The target is a PemK-like protein from the Terrabacteria group.

Target sequence: MHEPEVYDVWLMRVEFPDHPGVGKIRPVIVTRVEGDRVSGIVVKVTSVTTWNGPGDVPLLDWRQEGLYKPSVARCSQRFWFGDGDLLKYFGRLSLRDANDLDAGLDATGDIPPHRQSRP

Starting minibinder sequence: DKKMREAEKEYRKFVKDNGLSESQFYVLMYVYNDLDEEDKEIMTPKDVYELPAKHYADNPEAFGKIEDQ

Folding the sequences together gives this model.
């Protein structure tokens, strides 16, 4: 019912890079929505909070953003999503977290998103 | 793979037995998947269901409010 919007936080099944067809339900952040309004690009959110550079964005307002513990948006790990891939809407990033996400995306700007395996 | 599918079956049963929603199932799987391996072996679905409240002790409204819609 809710159409995806940039800065949305959703749960999505995200495949392991080395195990196509196998994935975990985890949070993602929408960074682009295509003209069909049901597909686009997300970045992975992880609770592994070791920061490895400007593409790892701490989500300072994670409590309000639906996350159950401190988390990082990993702008270097990007995935295409399609119709039906977004499982549960959590909310939108706070203004400050969205601004930080934009900076992280700019810092990592040439990384192509992974296309996940679907039968 | 097998471990993930078996956990999903266990959590779907918990959701069904307790009258929880599909949205609550997704949240439970998110929390479960984020546990370290030791906790995955010892924690029950009820333990996982209650875990977010422990993390939000100072601000209990955030995580639970999403599902109560």
């Amino acid at each position: 019912m809710h159409e995806p919007e940039v800065y949305d936080v959703w749960l999505m099944r995200v495949e392991f890079p080395d195990h196509p067809g196998v994935g975990k339900i985890r949070p993602v952040i929408v960074t682009r929505v295509e003209g069909d309004r049901v597909s686009g690009i997300v970045v992975k959110v992880t609770s592994v909070t070791t920061w490895n550079g400007p593409g790892d964005v701490p989500l300072l307002d994670w409590r309000q953003e639906g996350l159950y513990k401190p988390s990082v948006a990993r702008c270097s790990q990007r995935f295409w999503f399609g119709d039906g891939d977004l499982l549960k809407y959590f909310g939108r990033l706070s203004l400050r977290d969205a601004n930080d996400l934009d900076a992280g995306l700019d810092a990592t700007g040439d990384i192509p998103p992974h296309r996940q395996s679907r039968p | 793979d097998k471990k993930m599918r078996e956990a999903e079956k266990e959590y779907r049963k918990f959701v069904k037995d307790n009258g929880l929603s599909e949205s609550q199932f997704y949240v439970l799987m998110y929390v479960y998947n984020d546990l370290d391996e030791e906790d995955k072996e010892i924690m029950t679905p009820k333990d996982v269901y209650e875990l977010p409240a422990k993390h939000y002790a100072d601000n209990p409204e955030a995580f639970g409010k999403i599902e109560d819609q």

Every structure and effect described here comes from computer prediction, not from measurement.

What happens when the binder takes Y26→I, N33→D and H55→F together? Y26 rests against target L87 and K88, N33 touches target K24 and hydrogen bonds to the backbone of target I25, and H55 lies against target Y68. Predicted affinity decreases, so the starting design remains the current lead. The variant has no reliable placement on the target, and no single mutation can be blamed.

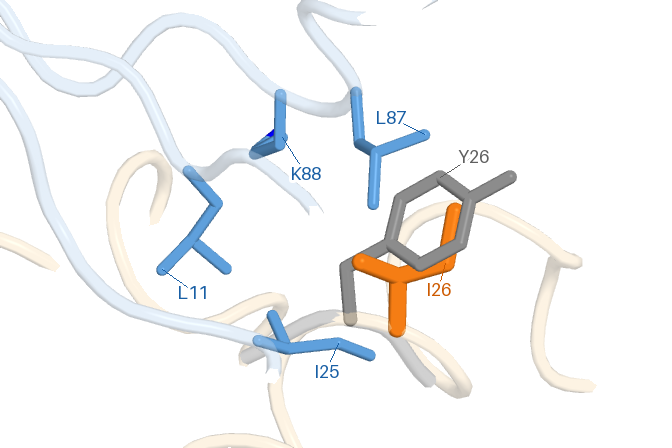
Y26→I is shown near target L11, I25, L87 and K88, with the old side chain gray, the new one orange and target residues blue. Only one of the repeated predictions is pictured each time, with dashes for its possible hydrogen bonds; the description keeps to bonds found in a majority of the models.

How does the binder respond to S23→N, at a helix 2 serine touching target K88? The mutation is computed to be strongly unfavorable. The binding geometry becomes uncertain, leaving no contacts to explain so large a loss.

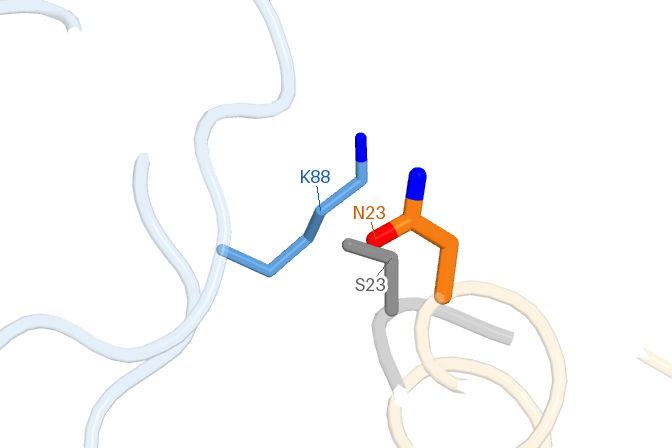
Binder S23→N is shown beside target K88.

Do M43→L, in a binder loop, and E50→D, in helix 4, matter when neither original residue keeps contact with the target? Together they are expected to enhance affinity, and both enter the current lead. The new residues also stay off the target, while binder Y26 loses its contact with target K88. The contacts do not explain the gain, which may arise within the binder's own fold.

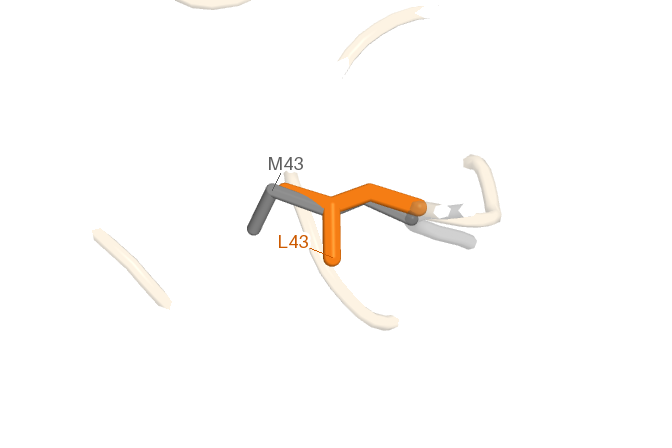
Binder M43→L is shown, with no target residue near enough to draw.

What about S23→T, beside target K88, paired with A62→G, at a loop alanine with no consistent target contact? Predicted affinity drops sharply, and the binder cannot be placed with confidence. Threonine's branched side chain may suit the helix poorly, but this variant cannot separate the two mutations.

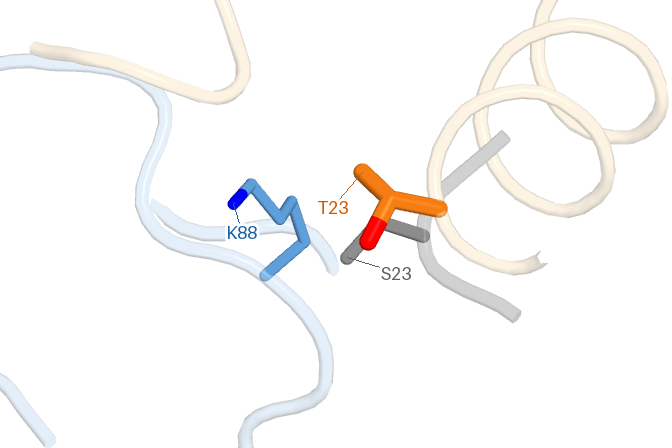
Binder S23→T appears next to target K88.

In binder helix 4, L51 only grazes target Y68, so what does L51→M do? It is expected to reduce affinity greatly. No dependable pose emerges, and leucine's faint contact does not account for the result.

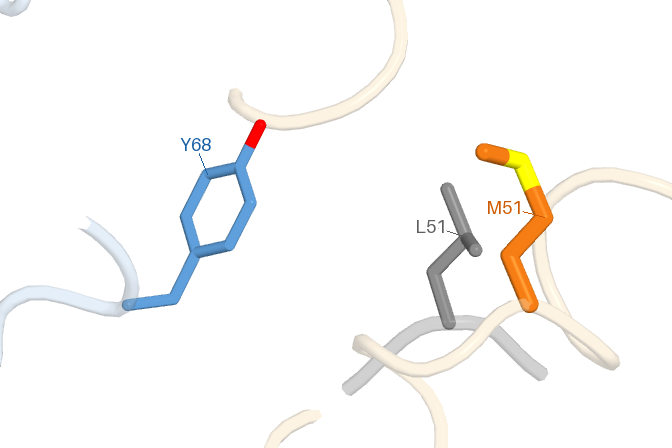
Binder L51→M is shown with target Y68.

What follows from Y26→W, which enlarges the binder ring lying against target L87? Predicted affinity falls steeply. The variant has no settled position on the target; perhaps tryptophan's double ring fits poorly where tyrosine sits.

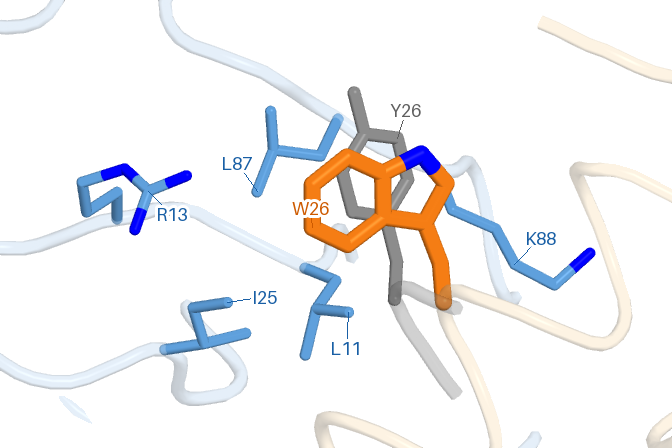
Binder Y26→W is shown among target L11, R13, I25, L87 and K88.

And if that tyrosine shrinks through Y26→N, alongside D1→N at the binder terminus that brushes target V22? The pair is computed to be highly unfavorable, with no trustworthy pose. Losing the ring against target L87 is a plausible cause, although D1→N may contribute.

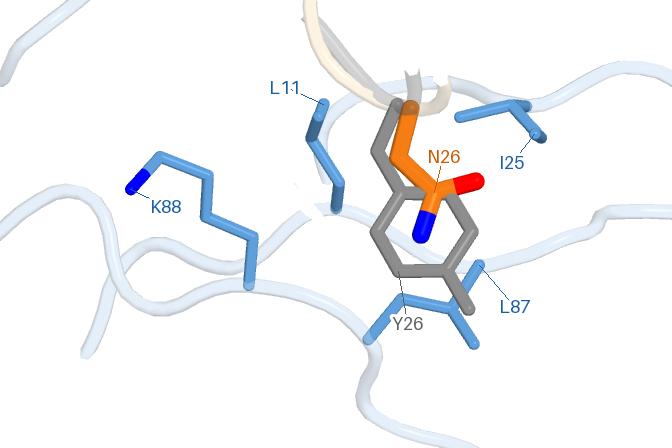
Binder Y26→N is overlaid on the earlier design's pose, near target L11, I25, L87 and K88.

What is the effect of Y30→I? This helix 2 tyrosine nestles among target L11, P27, L67, Y68 and F90 and hydrogen bonds to the Y68 backbone. A large decrease in affinity is predicted, and the binder's placement becomes unclear. Isoleucine is shorter and has no hydroxyl, so it probably can neither fill this largely hydrophobic pocket nor keep the hydrogen bond.

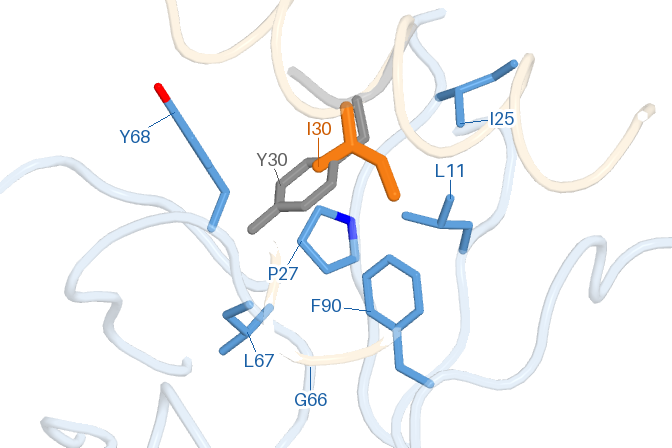
Binder Y30→I is overlaid on the earlier design's pose, among target L11, P27, L67, Y68 and F90.

How do E38→K, P52→A and A62→G fare together? Binder P52, in helix 4, lightly touches target Y68, while E38, in helix 3, and A62 have no lasting target contact. This variant is expected to enhance affinity greatly and becomes the current lead, with all three mutations retained.

Binder K38 and A52 make no steady contact, and G62 just reaches target K88 and F90. The whole binder shifts, however: Y26 regains target K88, D34 gains a backbone hydrogen bond with target K69, and H55 bonds to the backbone of target L67. Removing a helical proline or loosening the loop may allow a better fit, but no mutation earns the credit alone.

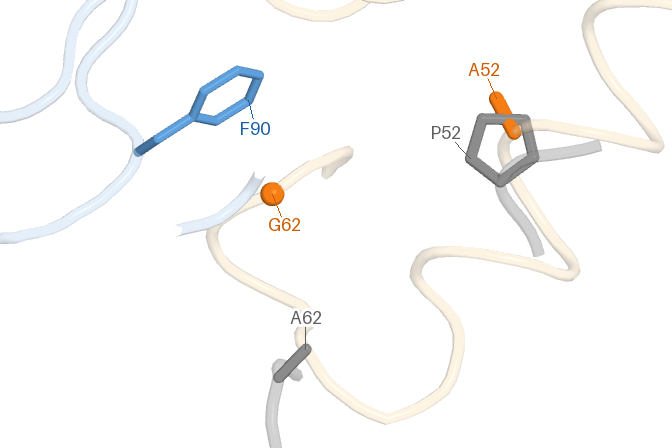
A62→G and P52→A are shown with target F90, the old binder laid onto the new pose.

With binder L51 still skimming target Y68 in the shifted pose, what does L51→M do now? Predicted affinity is essentially unchanged, and leucine stays. Methionine makes the same marginal contact. The contrast with its earlier result suggests that tolerance here depends on the rest of the binder.

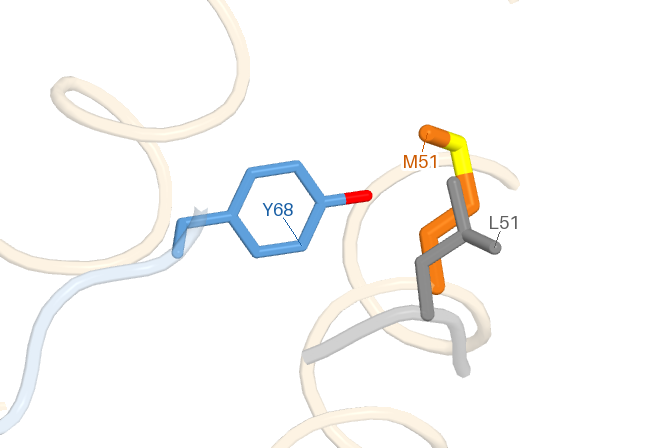
Binder L51→M appears beside target Y68.

What comes of Y30→H, which puts a different ring in the pocket of target L11, P27, L67, Y68 and F90? It is computed to be very unfavorable. Histidine keeps target L11, P27 and Y68 but loses L67, F90 and the hydrogen bond to the Y68 backbone. Binder D34 and Y56 gain contacts with target Y68, yet the recently acquired hydrogen bonds of D34 and H55 disappear, and Y26 leaves target I25. The smaller, more polar ring probably lacks the reach to anchor helix 2.

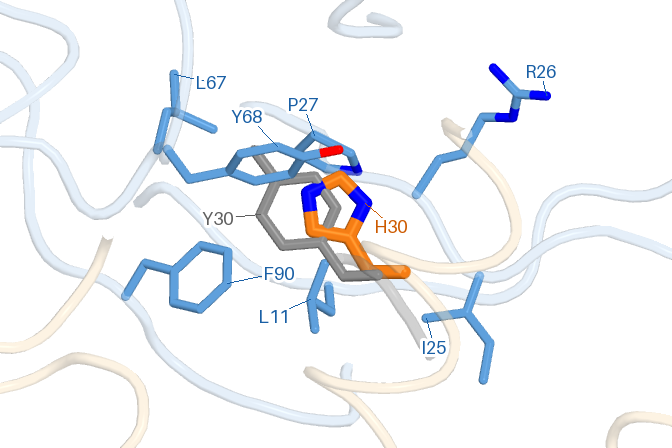
Binder Y30→H is shown among target L11, P27, L67, Y68 and F90.

What if that pocket residue changes by Y30→L, together with D34→Q? Binder D34 hydrogen bonds to target S47 and holds target K69 through both a salt bridge and a backbone hydrogen bond. The combination is expected to reduce affinity. Leucine touches target L11, P27, Y68 and F90 but loses L67 and the hydrogen bond, while glutamine keeps only the backbone bond with K69. Hydrophobic packing seems to replace part of tyrosine's role, though either mutation could cause the loss.

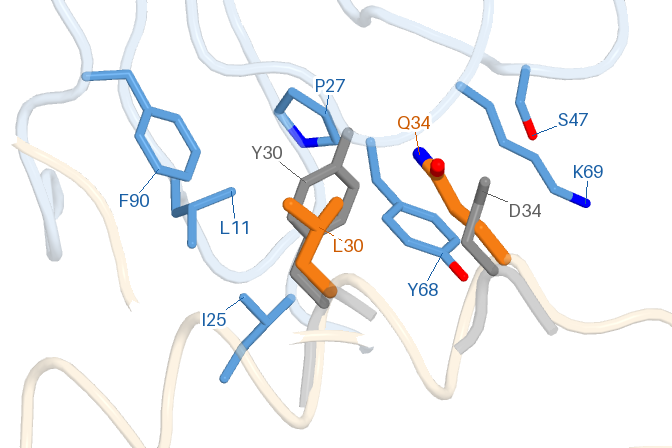
Binder Y30→L and D34→Q are shown with target L11, P27, S47, Y68, K69 and F90.

The binder's loop glycine is just within reach of target K88 and F90, so how does G62→L turn out? Predicted affinity increases, and the mutation joins the current lead. Leucine settles against target F90, probably covering aromatic surface that glycine and alanine are too small to bury.

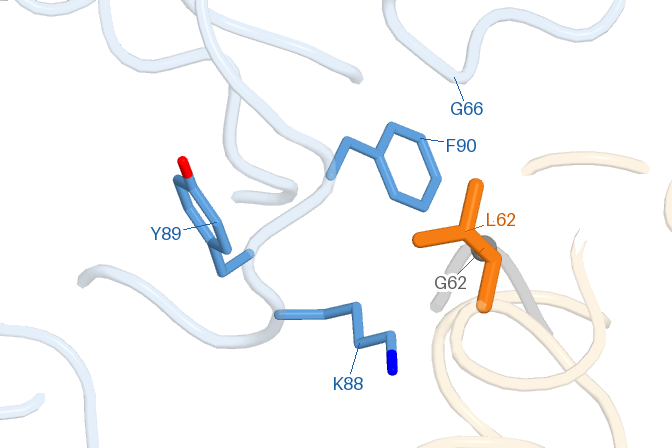
Binder G62→L is shown near target G66, K88, Y89 and F90.

What does D34→P do to a helix 2 position that hydrogen bonds with target S47 and K69? It is expected to reduce affinity severely, and no convincing pose remains. Proline lacks both a polar side chain and a backbone amide hydrogen, so it may break those bonds and distort the helix.

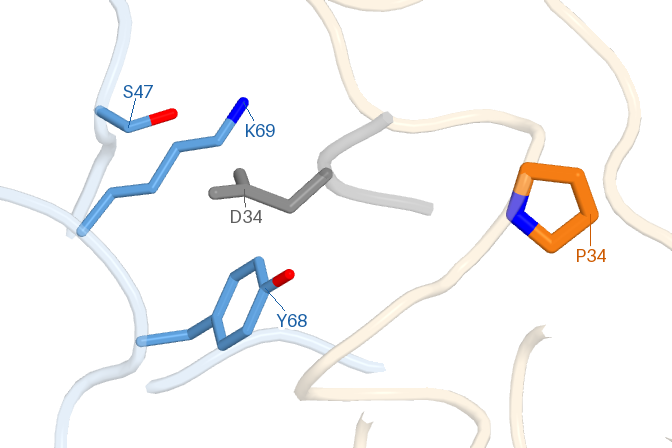
Binder D34→P is overlaid on the earlier design's pose, beside target S47, Y68 and K69.

How about Y26→R, Y30→L and D34→K at once? Y26 leans on target L87 and K88, Y30 fills the pocket beside target Y68, and D34 bonds with target S47 and K69. The computed effect is strongly unfavorable, with the binding arrangement left unresolved. New positive charges near the target lysines could add repulsion to the loss of two rings, but the contributions cannot be separated.

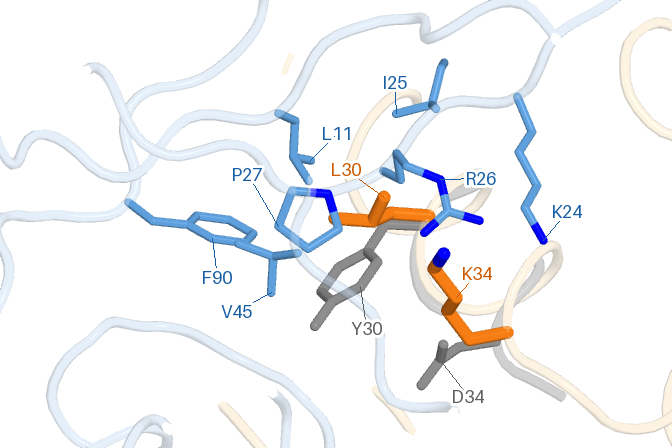
Binder Y30→L and D34→K are overlaid on the earlier design's pose, near target L11, K24, I25, R26, P27 and F90.

Binder S23 now hydrogen bonds to target K88, so what does S23→D bring? Predicted affinity holds about level, and serine is retained. Aspartate lies against K88 and forms a salt bridge, and binder L62 gains a backbone hydrogen bond to the same lysine. The cost of drawing charged groups out of water may offset these additions.

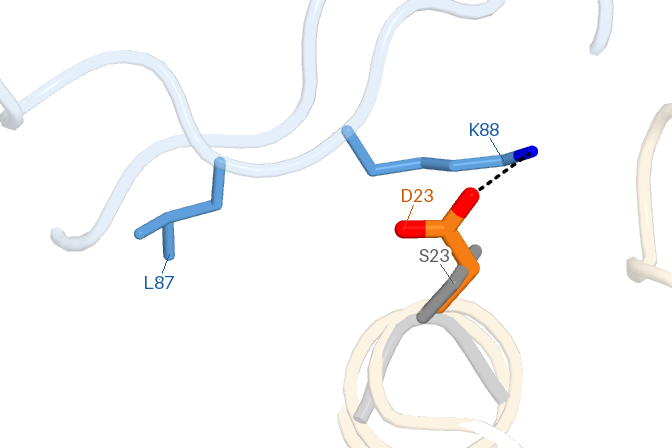
Binder S23→D is shown with target L87 and K88.

What happens when the same serine undergoes S23→W, with V27→I at a helix 2 valine touching target K88 and F90? The pair is computed to be unfavorable. Tryptophan touches K88 without the hydrogen bond, and isoleucine keeps valine's partners. Binder Y26 loses K88, and binder R12 comes near the like charge of target R13. Extra bulk at either position may nudge the binder out of place.

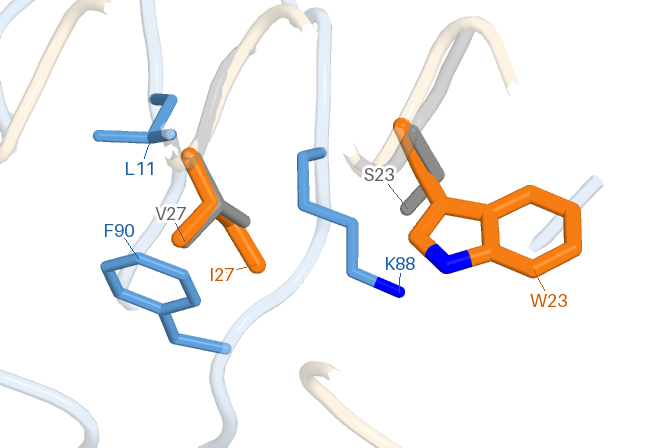
Binder V27→I and S23→W are shown near target L11, K88 and F90.

Binder E8, in helix 1, forms a salt bridge with target R13, so what results from E8→Q? Little change in affinity is expected, and glutamate stays. Glutamine only brushes target R13 and G23, and binder R12 approaches R13. Binder Y26 and V27 also lose target K88 and F90, respectively. The salt bridge therefore appears to contribute little overall.

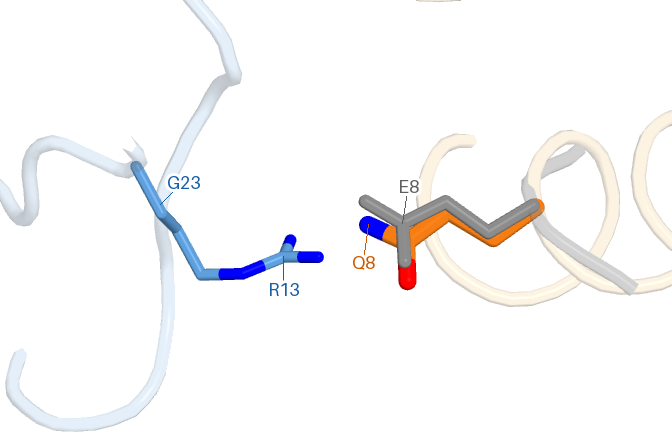
Binder E8→Q is shown beside target R13 and G23.

What is the result of Y11→F with H55→I? Binder Y11, in helix 1, has no regular target contact, whereas H55 lies against target R63 and Y68 and hydrogen bonds with R63 and the backbone of target L67. Predicted affinity decreases. Phenylalanine stays off the target and isoleucine keeps only Y68, which binder D34 now also touches. Losing histidine's hydrogen bonds is the likelier cause, though an effect of Y11→F on the fold is possible.

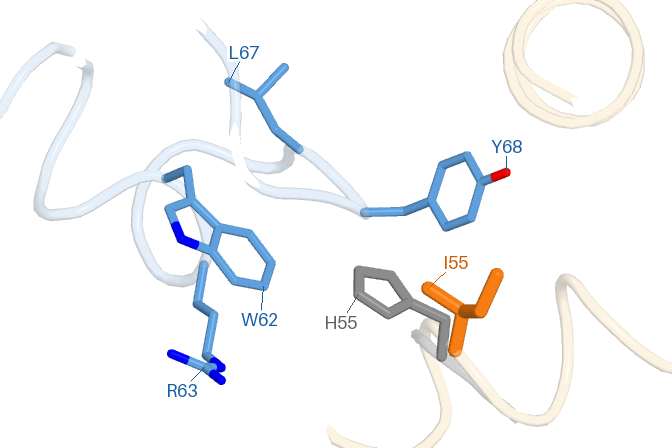
Binder H55→I is shown among target W62, R63, L67 and Y68.

The best design overall is the lead established by G62→L. It differs from the start by E38→K, M43→L, E50→D, P52→A and A62→L, and has much higher predicted affinity and a confidently modelled interface.

Final sequence: DKKMREAEKEYRKFVKDNGLSESQFYVLMYVYNDLDEKDKEILTPKDVYDLAAKHYADNPELFGKIEDQ

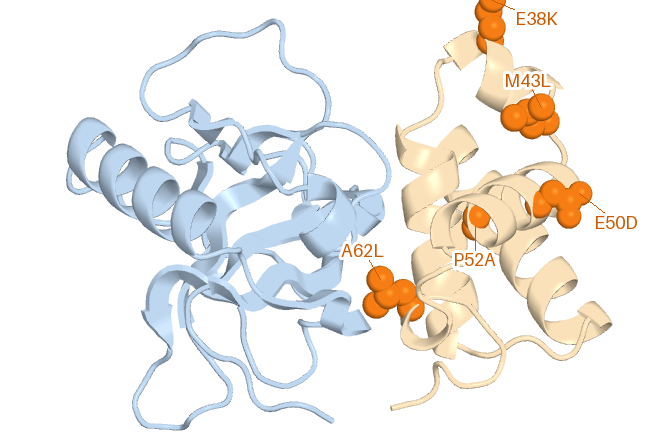
The final complex is shown with the target pale blue, the binder pale orange and side chains that differ from the start as orange spheres.

For this target, the predictions favor an interface built around binder helix 2. Position 30 calls for tyrosine, which spans target L11, P27, L67, Y68 and F90 and bonds to the Y68 backbone. Around it, they favor tyrosine at 26 against target L87 and K88, valine at 27, asparagine at 33 and aspartate at 34 by target S47 and K69, although 27 and 33 change only in combinations. Serine or aspartate suits position 23, facing target K88. Beyond that helix, they favor a hydrogen-bonding histidine at 55 and a hydrophobic leucine at 62 against target F90, while the charge at 8 appears dispensable.

The predictions argue against shorter side chains at binder position 30, tryptophan at 26, proline at 34 and, at least in the starting design, asparagine at 23. Combined mutations also caution against extra bulk at 23 and 27 and positive charges facing the target lysines. Positions with little or no target contact deserve attention too, since changing them in groups can improve predicted affinity.